The target is an HPr family phosphocarrier protein from a Planctomycetaceae bacterium.

Target sequence: MGDDSSFNGDSVRRSVRLECANGLHLTPITALVKKASEFGADIRIRFDGKMANAKSAMDLMLLGATFGAELDVEVTGDDALPAMEAIASVLAEKRD

Starting nanobody, numbered sequentially along its chain: EVQLVESGGGLVQAGGSLRLSCVASGIEFSIYDMAWYRQPPGNERDWVATIFFSIVLEADSVKGRFTVSRDNAKNTLYLQMNSLEPEDTATYYCWDDISDIWGQGTLVTVSS

Predicted complex (target, then binder):
Amino acid sequence: MGDDSSFNGDSVRRSVRLECANGLHLTPITALVKKASEFGADIRIRFDGKMANAKSAMDLMLLGATFGAELDVEVTGDDALPAMEAIASVLAEKRD
Amino acid sequence: EVQLVESGGGLVQAGGSLRLSCVASGIEFSIYDMAWYRQPPGNERDWVATIFFSIVLEADSVKGRFTVSRDNAKNTLYLQMNSLEPEDTATYYCWDDISDIWGQGTLVTVSS
């Protein structure tokens, strides 16, 4: 789709449901931190009045998100669109 | 207050090795999430590696060549860099997650 003029530094926001059966514990956190760190974008995840830097394992652990949590993801930066898609994919991945 | 001081940078030939140090003060180093980043000349700061408790995550571009370690008794984070390539030329920074503090950086130049 041909209109790419809108995202030079604009933030992208999306609500993503956490599909990890045991919530946001160490396994999905390590996957999320690695993926988020590959992007230059500022990636913030909000849940239950808390906010986490997605590049910070500690922040993510402190969110306390459980299976089915609705997570508000905000990504800012030149690579925000591919970063958002990657983060949403990790969060929505079904894990045992 | 929190301070991070990187050292160990310098000029090295391609294929060589360097060990960088990041000395931390004002934090309980053993429980913190810390990372190495680098900024190549004229480019944005890129993630290199993260250590969280006993878990190490590495960028694919450095996997197998760089090793992150920590000495809690000395409050020091290390980056052992082997098989260096000219594209590893950058200013290297350590970052502390909890305080969101960066060091001042140490320059690594890899010549061919």

All structures and binding effects here are computed rather than measured, and may be mistaken.

## Trial 1: Phe53Trp/Leu57Ile

Both swaps fall in the binder's CDR2, where Phe53 has no steady contact and Leu57 lies against the target's helical Thr30, Val33 and Lys34. Applied to the starting design, the pair is predicted to favor binding strongly, and the result becomes the working design.

Ile57 keeps the same partners, while Trp53 reaches target Met58 and Met61. Binder Tyr32 also gains contact with Met58, and binder Asp33 with target Ser56 and Ala57, though binder Asp97 stops packing against Ser56. A larger ring plausibly suits the flexible, nonpolar methionines, but neither swap is tested alone.

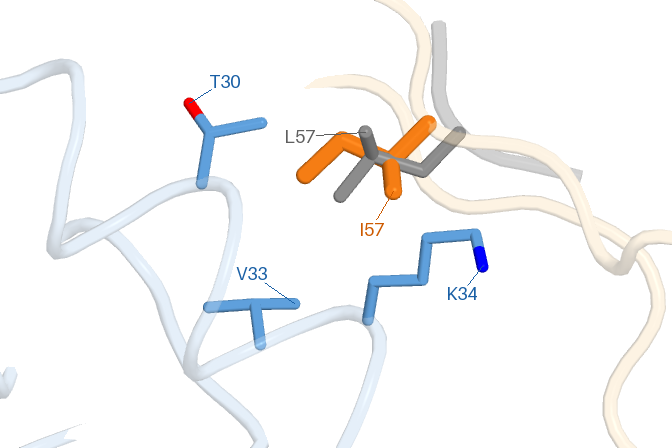
Leu57Ile beside target Thr30, Val33 and Lys34, with the old side chain gray, the new one orange and target residues blue. Throughout, dashed lines are the polar contacts of just the one model drawn; the text follows the consensus of the predictions, so the two can differ.

## Trial 2: Ile55Lys/Asp97Gly

Ile55 in CDR2 rests on target Leu26. Asp97 in CDR3 hydrogen-bonds to Ser56, in a target loop, and sits near the like charge of target Asp59. With these swaps included, the binder is expected to fall far short of the working design.

No reliable binding arrangement emerges. Lysine brings charge to a nonpolar contact and glycine removes a hydrogen-bonding side chain, so either could be responsible.

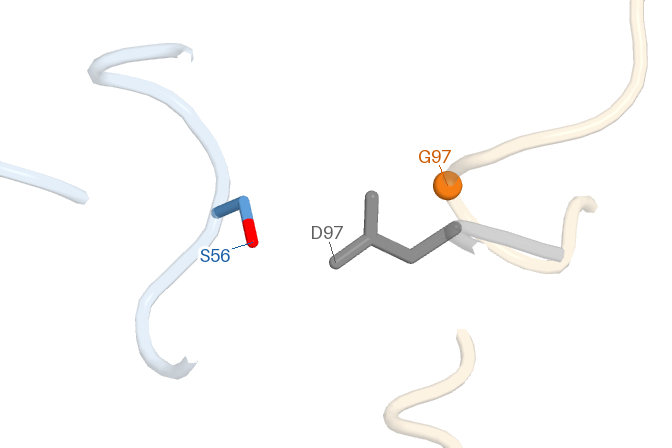
Asp97Gly laid onto the earlier design's pose, beside target Ser56.

## Trial 3: Asp97Glu

This swap lengthens the acid that bonds to target Ser56 near Asp59. In the model, it seems to diminish affinity.

Glu97 keeps the bond and adds packing against Ser56. Binder Asp33 trades its packing on target Ser56 and Ala57 for a hydrogen bond to Ser56, and framework Trp47 meets target Glu38. The longer side chain may unsettle the local fit without relieving the repulsion from Asp59.

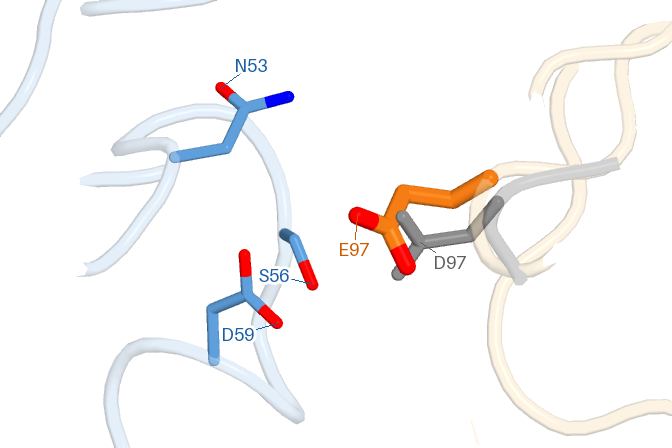
Asp97Glu with target Asn53, Ser56 and Asp59.

## Trial 4: Ile31Phe/Glu58Met

Ile31 in CDR1 only grazes target Met58, and Glu58 in CDR2 only grazes target Lys34. If the binder undergoes both swaps, its complex is predicted to form less readily.

The new residues remain just as peripheral. Binder Asp97 regains packing against target Ser56, but binder Asp33 stops packing on Ser56 and Ala57, and Trp53 loses target Met61. The added nonpolar surface apparently finds no partner and may disturb neighboring contacts.

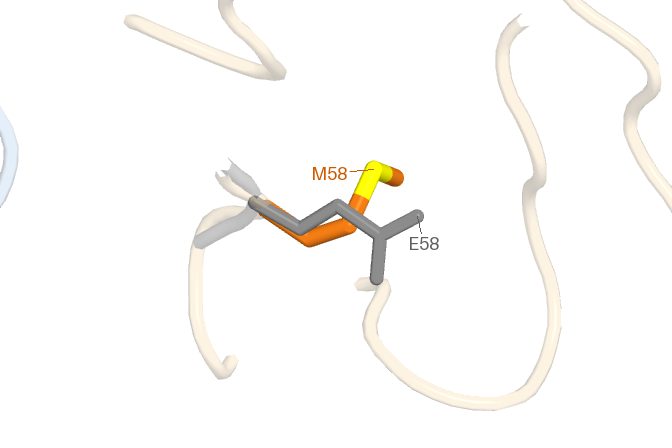
Glu58Met, with no target residue close enough to be drawn.

## Trial 5: Glu58Tyr

Here binder Glu58, with its marginal contact to target Lys34, changes alone. Applied to the working design, the swap is predicted to disfavor binding strongly.

The model finds no dependable pose. Both replacements at this position remove a negative charge near Lys34, which may matter, but so faint a contact does not explain the size of the loss.

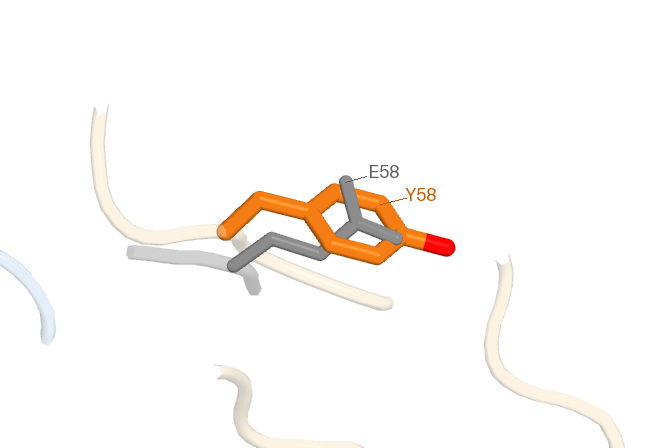
Glu58Tyr, with no target residue near enough to show.

## Trial 6: Asp100Arg

Asp100 in CDR3 has no steady contact with the target. With its charge reversed, the binder is expected to underperform the working design.

Arg100 makes no lasting contact either, so the contacts leave this outcome unexplained.

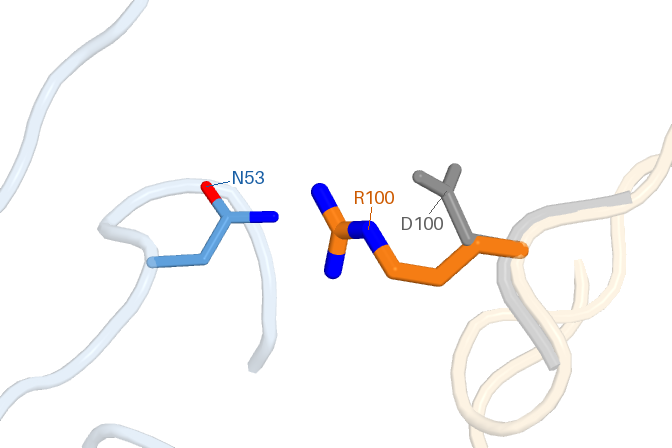
Asp100Arg with target Asn53.

## Trial 7: Ile57Trp/Asp97Tyr

Binder Ile57 lies against target Thr30, Val33 and Lys34, while Asp97 bonds to target Ser56. Placing aromatic rings at both positions seems to diminish predicted affinity sharply.

The binder has no convincing placement. Either ring could crowd a site that previously held a compact side chain.

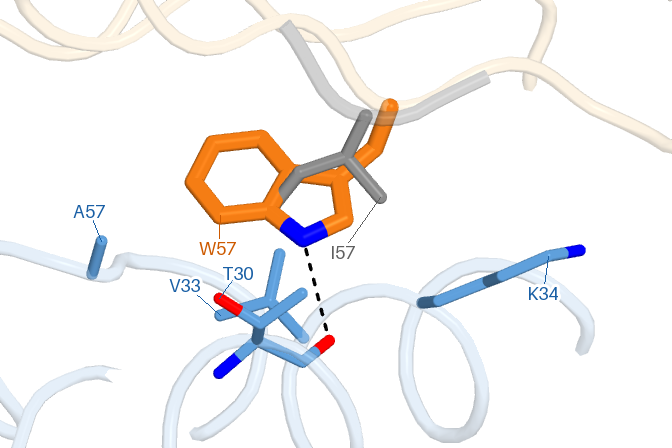
Ile57Trp with target Thr30, Val33, Lys34 and Ala57.

## Trial 8: Tyr32Arg/Asp33Glu

In CDR1, Tyr32 leans on target Met58. Asp33 fits against target Ser56 and Ala57 and hydrogen-bonds to the backbone of Ala57 and Met58. If the binder undergoes these swaps, its complex is predicted to form less readily.

Glu33 preserves those contacts and adds a bond to Ser56, and binder Asp97 is no longer close to target Asp59. Arg32, however, finds no steady partner. Losing the ring against methionine is a plausible cost, though the swaps are not separated here.

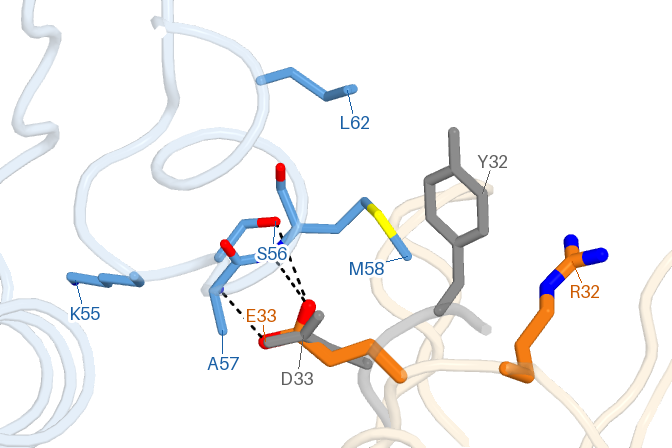
Tyr32Arg/Asp33Glu with target Lys55, Ser56, Ala57, Met58 and Leu62.

## Trial 9: Tyr32Lys

This swap alone replaces the binder ring that covers target Met58. Applied to the working design, it strongly disfavors modelled binding.

No trustworthy pose remains. Together with the arginine variant, this suggests that Met58 is better matched by an aromatic face than by a flexible, positively charged chain.

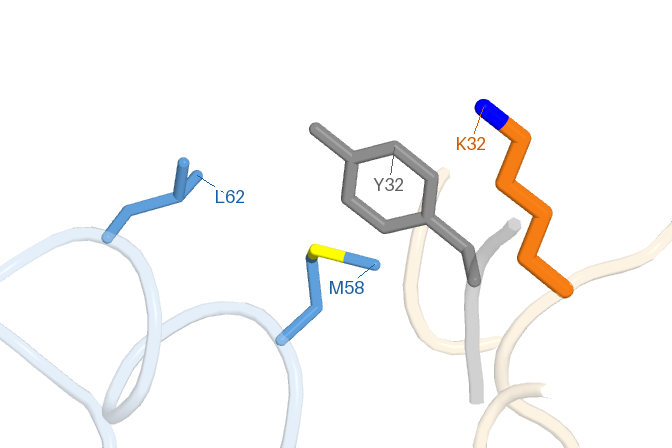
Tyr32Lys laid onto the earlier design's pose, with target Met58 and Leu62.

## Trial 10: Ile31Ala/Phe52Tyr

Binder Ile31 brushes target Met58, while Phe52 in CDR2 sits against the nonpolar target residues Leu26, Ala57 and Met61. As long as these swaps are included, the binder is expected to trail the working design.

Ala31 stays marginal. Tyr52 keeps Ala57 and both touches and hydrogen-bonds to target Thr30, but loses Met61 and Leu26, the latter now contacted by binder Trp53. The hydroxyl may draw the ring out of its nonpolar seat, although Ala31 could also contribute.

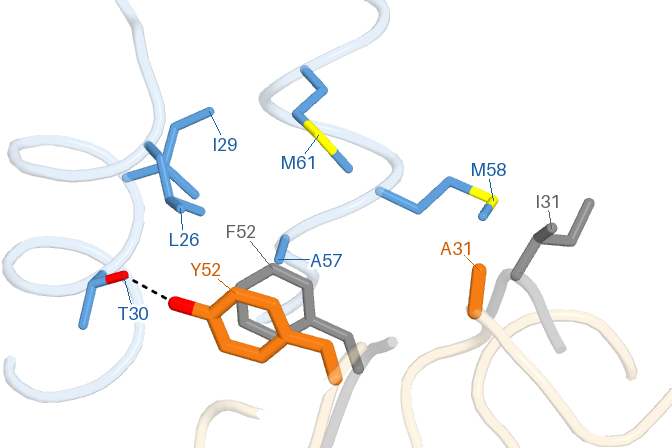
Ile31Ala/Phe52Tyr with target Leu26, Ile29, Thr30, Ala57, Met58 and Met61.

## Trial 11: Asp33Ser/Ile57Asp

Binder Asp33 holds the backbone of target Ala57 and Met58, and Ile57 covers target Thr30, Val33 and Lys34. The pair seems to diminish computed affinity.

The binder adopts a different pose. Ser33 touches and bonds to Thr30, while Asp57 bonds to the backbone of target Leu26 and contacts Leu26 and Met61. These new interactions apparently do not repay the loss of the two original anchors.

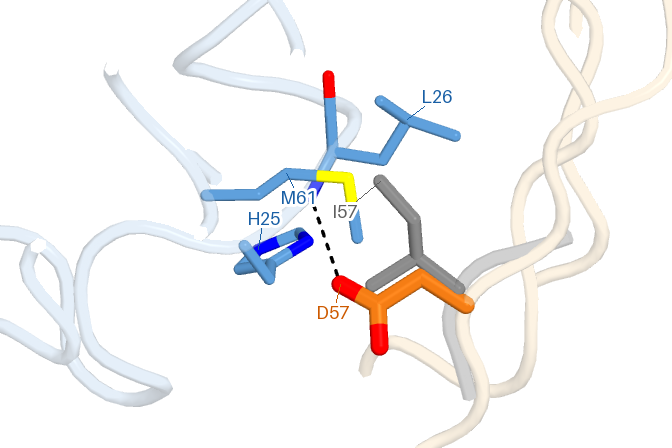
Ile57Asp with the old binder laid onto the new pose, beside target His25, Leu26 and Met61.

## Trial 12: Phe52Trp/Asp97Ile

Binder Phe52 nestles against target Leu26, Ala57 and Met61, and Asp97 bonds to target Ser56. With both swapped, the complex is predicted to form far less readily.

The model cannot place the binder with confidence. Tryptophan may be too large for the site, and isoleucine has no side-chain group that can bond to Ser56.

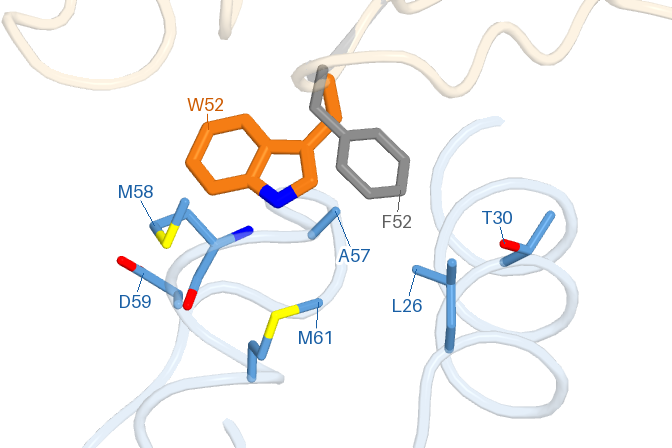
Phe52Trp laid onto the earlier design's pose, with target Leu26, Thr30, Ala57, Met58, Asp59 and Met61.

## Trial 13: Ile31Leu/Asp97Gln

Binder Ile31 skims target Met58, while Asp97 bonds to target Ser56 close to the acidic Asp59. Applied to the working design, the pair is predicted to favor binding, and both swaps are carried forward.

Leu31 remains peripheral. Gln97 packs against Ser56 and hydrogen-bonds to Asp59. Glutamine has about the reach of the glutamate tried earlier, but its neutral amide can donate a hydrogen bond to an acid. Turning repulsion into attraction is a likely explanation, though a contribution from Leu31 cannot be excluded.

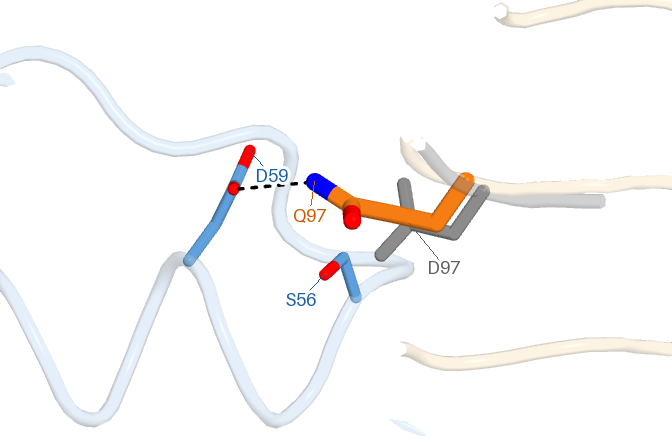
Asp97Gln with target Ser56 and Asp59.

## Trial 14: Asp33Tyr/Ile57Leu

Binder Asp33 now bonds to target Ser56 as well as the Ala57 and Met58 backbone, and Ile57 still covers target Thr30, Val33 and Lys34. With these swaps included, the binder is expected to lag far behind the working design.

No credible pose is found. Leucine made the same contacts as isoleucine in the starting design, so suspicion falls more on tyrosine, whose bulky ring is unlikely to reproduce the acid's bonds.

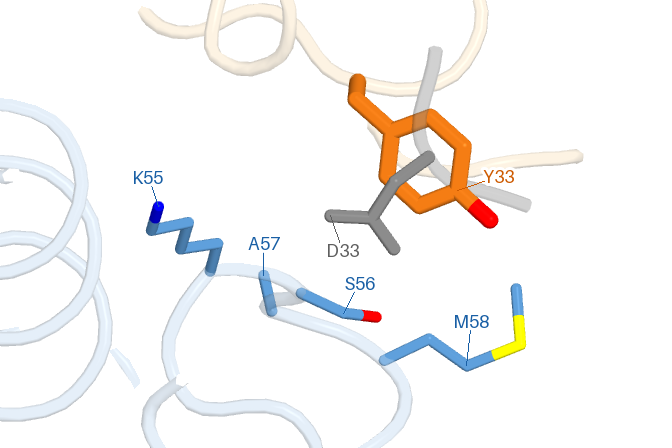
Asp33Tyr with target Lys55, Ser56, Ala57 and Met58.

## Trial 15: Leu31Val/Ile55Ala

Binder Leu31 lies at the fringe of target Met58, and Ile55 rests on target Leu26. Shortening both seems to diminish predicted affinity greatly.

Val31 stays at the fringe, Ala55 has no steady contact, and binder Gln97 loses its bond to target Asp59. Uncovering Leu26 may account for much of the loss, but neither swap is isolated.

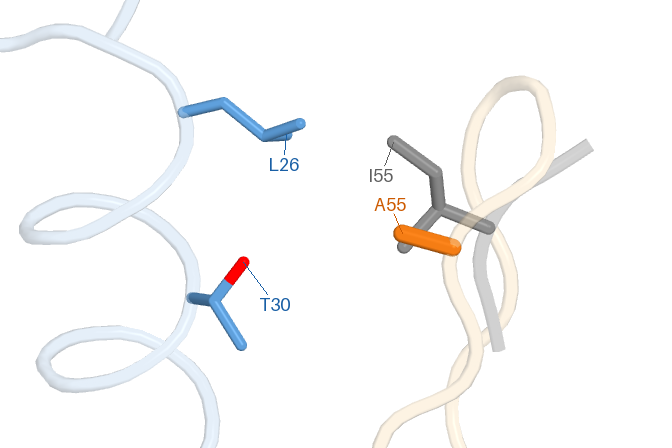
Ile55Ala with target Leu26 and Thr30.

## Trial 16: Asp33Glu

This swap lengthens the binder acid that engages target Ser56, Ala57 and Met58. The complex is predicted to form about as readily as before, and the working design keeps Asp33.

Glu33 reproduces every contact. Backbone NH groups exposed at the start of a helix are natural partners for a carboxylate, which may be why either acid serves. The result also points toward Arg32 as the liability in trial 8, although the background differs.

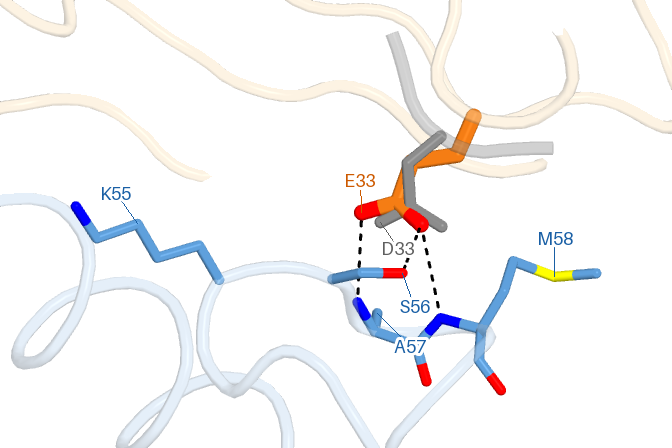
Asp33Glu with target Lys55, Ser56, Ala57 and Met58.

## Trial 17: Asp100Arg

Binder Asp100, still without a steady contact, is swapped again, now alongside Leu31 and Gln97. Applied to this working design, Asp100Arg is predicted to favor binding and is kept.

Arg100 itself remains free of the target, but binder Gln97 gains a hydrogen bond to Asn53 on a target strand. The effect may be indirect, through the shape of CDR3. The contrast with trial 6 suggests that it depends on the other swaps present.

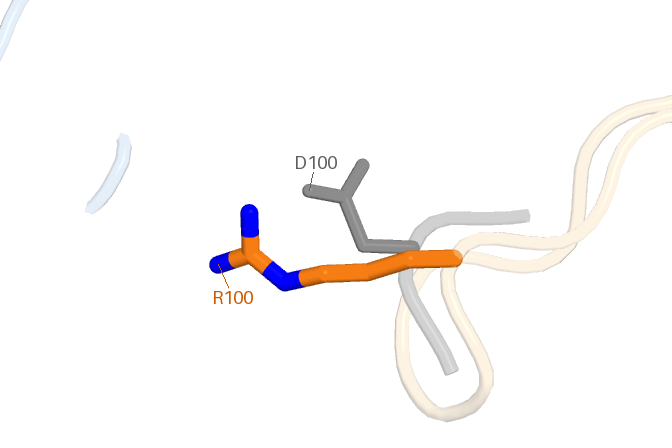
Asp100Arg, with no target residue close enough to be drawn.

## Trial 18: Asp33Asn/Phe52Tyr

Binder Asp33 bonds to target Ser56 and the adjoining helix backbone, while Phe52 now contacts target Ala57, Met58 and Met61. With both swaps included, the binder is expected to underperform the working design by a wide margin.

The pose becomes uncertain. Asparagine removes the charge facing the backbone, and tyrosine brings a hydroxyl to a nonpolar patch. The two effects cannot be separated.

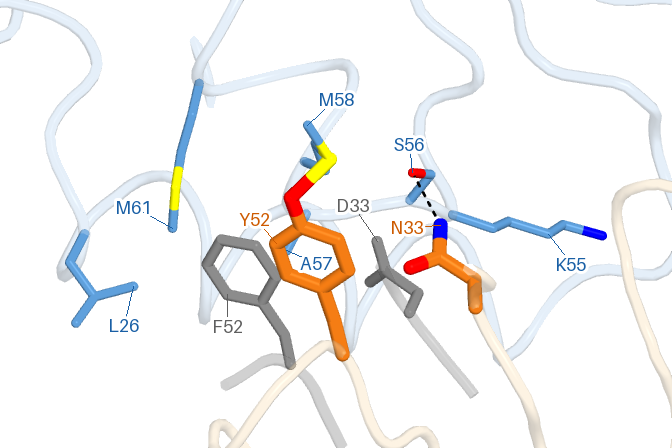
Asp33Asn/Phe52Tyr with target Leu26, Lys55, Ser56, Ala57, Met58 and Met61.

## Trial 19: Ile55Met/Ile57Gly

These binder isoleucines cover target Leu26 and the nearby Thr30, Val33 and Lys34, respectively. Replacing both seems to diminish modelled affinity severely.

No reliable complex emerges. Glycine removes the side chain that lay along the helix and may loosen CDR2, while methionine may fit Leu26 less snugly.

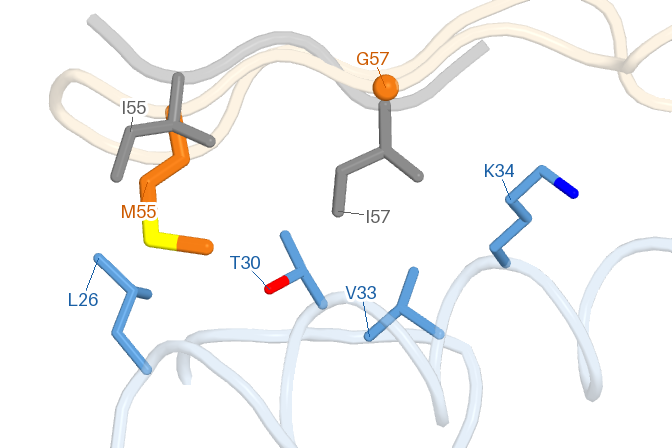
Ile55Met/Ile57Gly laid onto the earlier design's pose, with target Leu26, Thr30, Val33 and Lys34.

## The resulting design

The best design carries Ile31Leu/Phe53Trp/Leu57Ile/Asp97Gln/Asp100Arg. It has a confidently modelled interface and is predicted to bind far better than the starting nanobody.

Final sequence: EVQLVESGGGLVQAGGSLRLSCVASGIEFSLYDMAWYRQPPGNERDWVATIFWSIVIEADSVKGRFTVSRDNAKNTLYLQMNSLEPEDTATYYCWDQISRIWGQGTLVTVSS

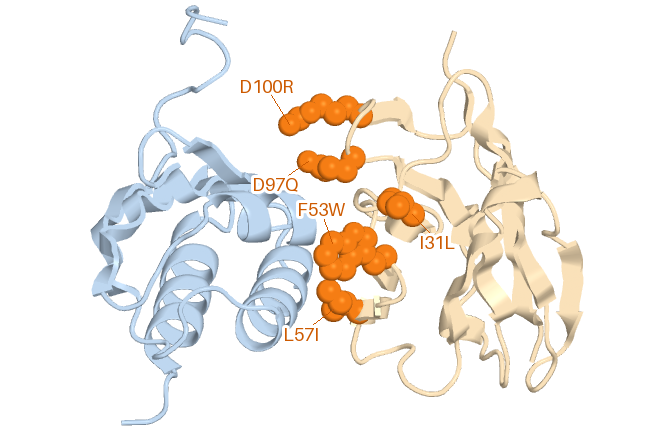
The final complex, with the target pale blue, the binder pale orange and side chains that differ from the start as orange spheres.

## What the target wants

The predictions favor nonpolar coverage of the target's helices. Aromatic binder residues serve the methionine patch: Tyr32 meets Met58, Phe52 meets Ala57, Met58 and Met61, and Trp53 meets Met61. Branched aliphatic residues suit the neighboring surface, with binder Ile55 on Leu26 and Ile57 on Thr30, Val33 and Lys34. From the framework, Trp47 contacts target Lys34 and Ser37, and Asp60 forms a salt bridge with Lys34 despite lying near Glu38. Neither framework position was varied.

Around target Ser56, the predictions favor an acid at binder position 33, either aspartate or glutamate, facing the Ala57 and Met58 backbone. They favor a neutral amide at binder position 97. In the final model, Gln97 packs against Ser56 and bonds to target Asn53, while binder Tyr32 supplies the bond to target Asp59.

The predictions discourage positive charge at binder position 32, tyrosine at 58 and a longer acid at 97. Less certainly, because the swaps came in pairs, they discourage losing the acid at 33, adding a hydroxyl or bulk at 52, and moving away from branched aliphatic side chains at 55 and 57. Residues with little or no direct contact can still matter, and Arg100 is favored only in the background containing Leu31 and Gln97.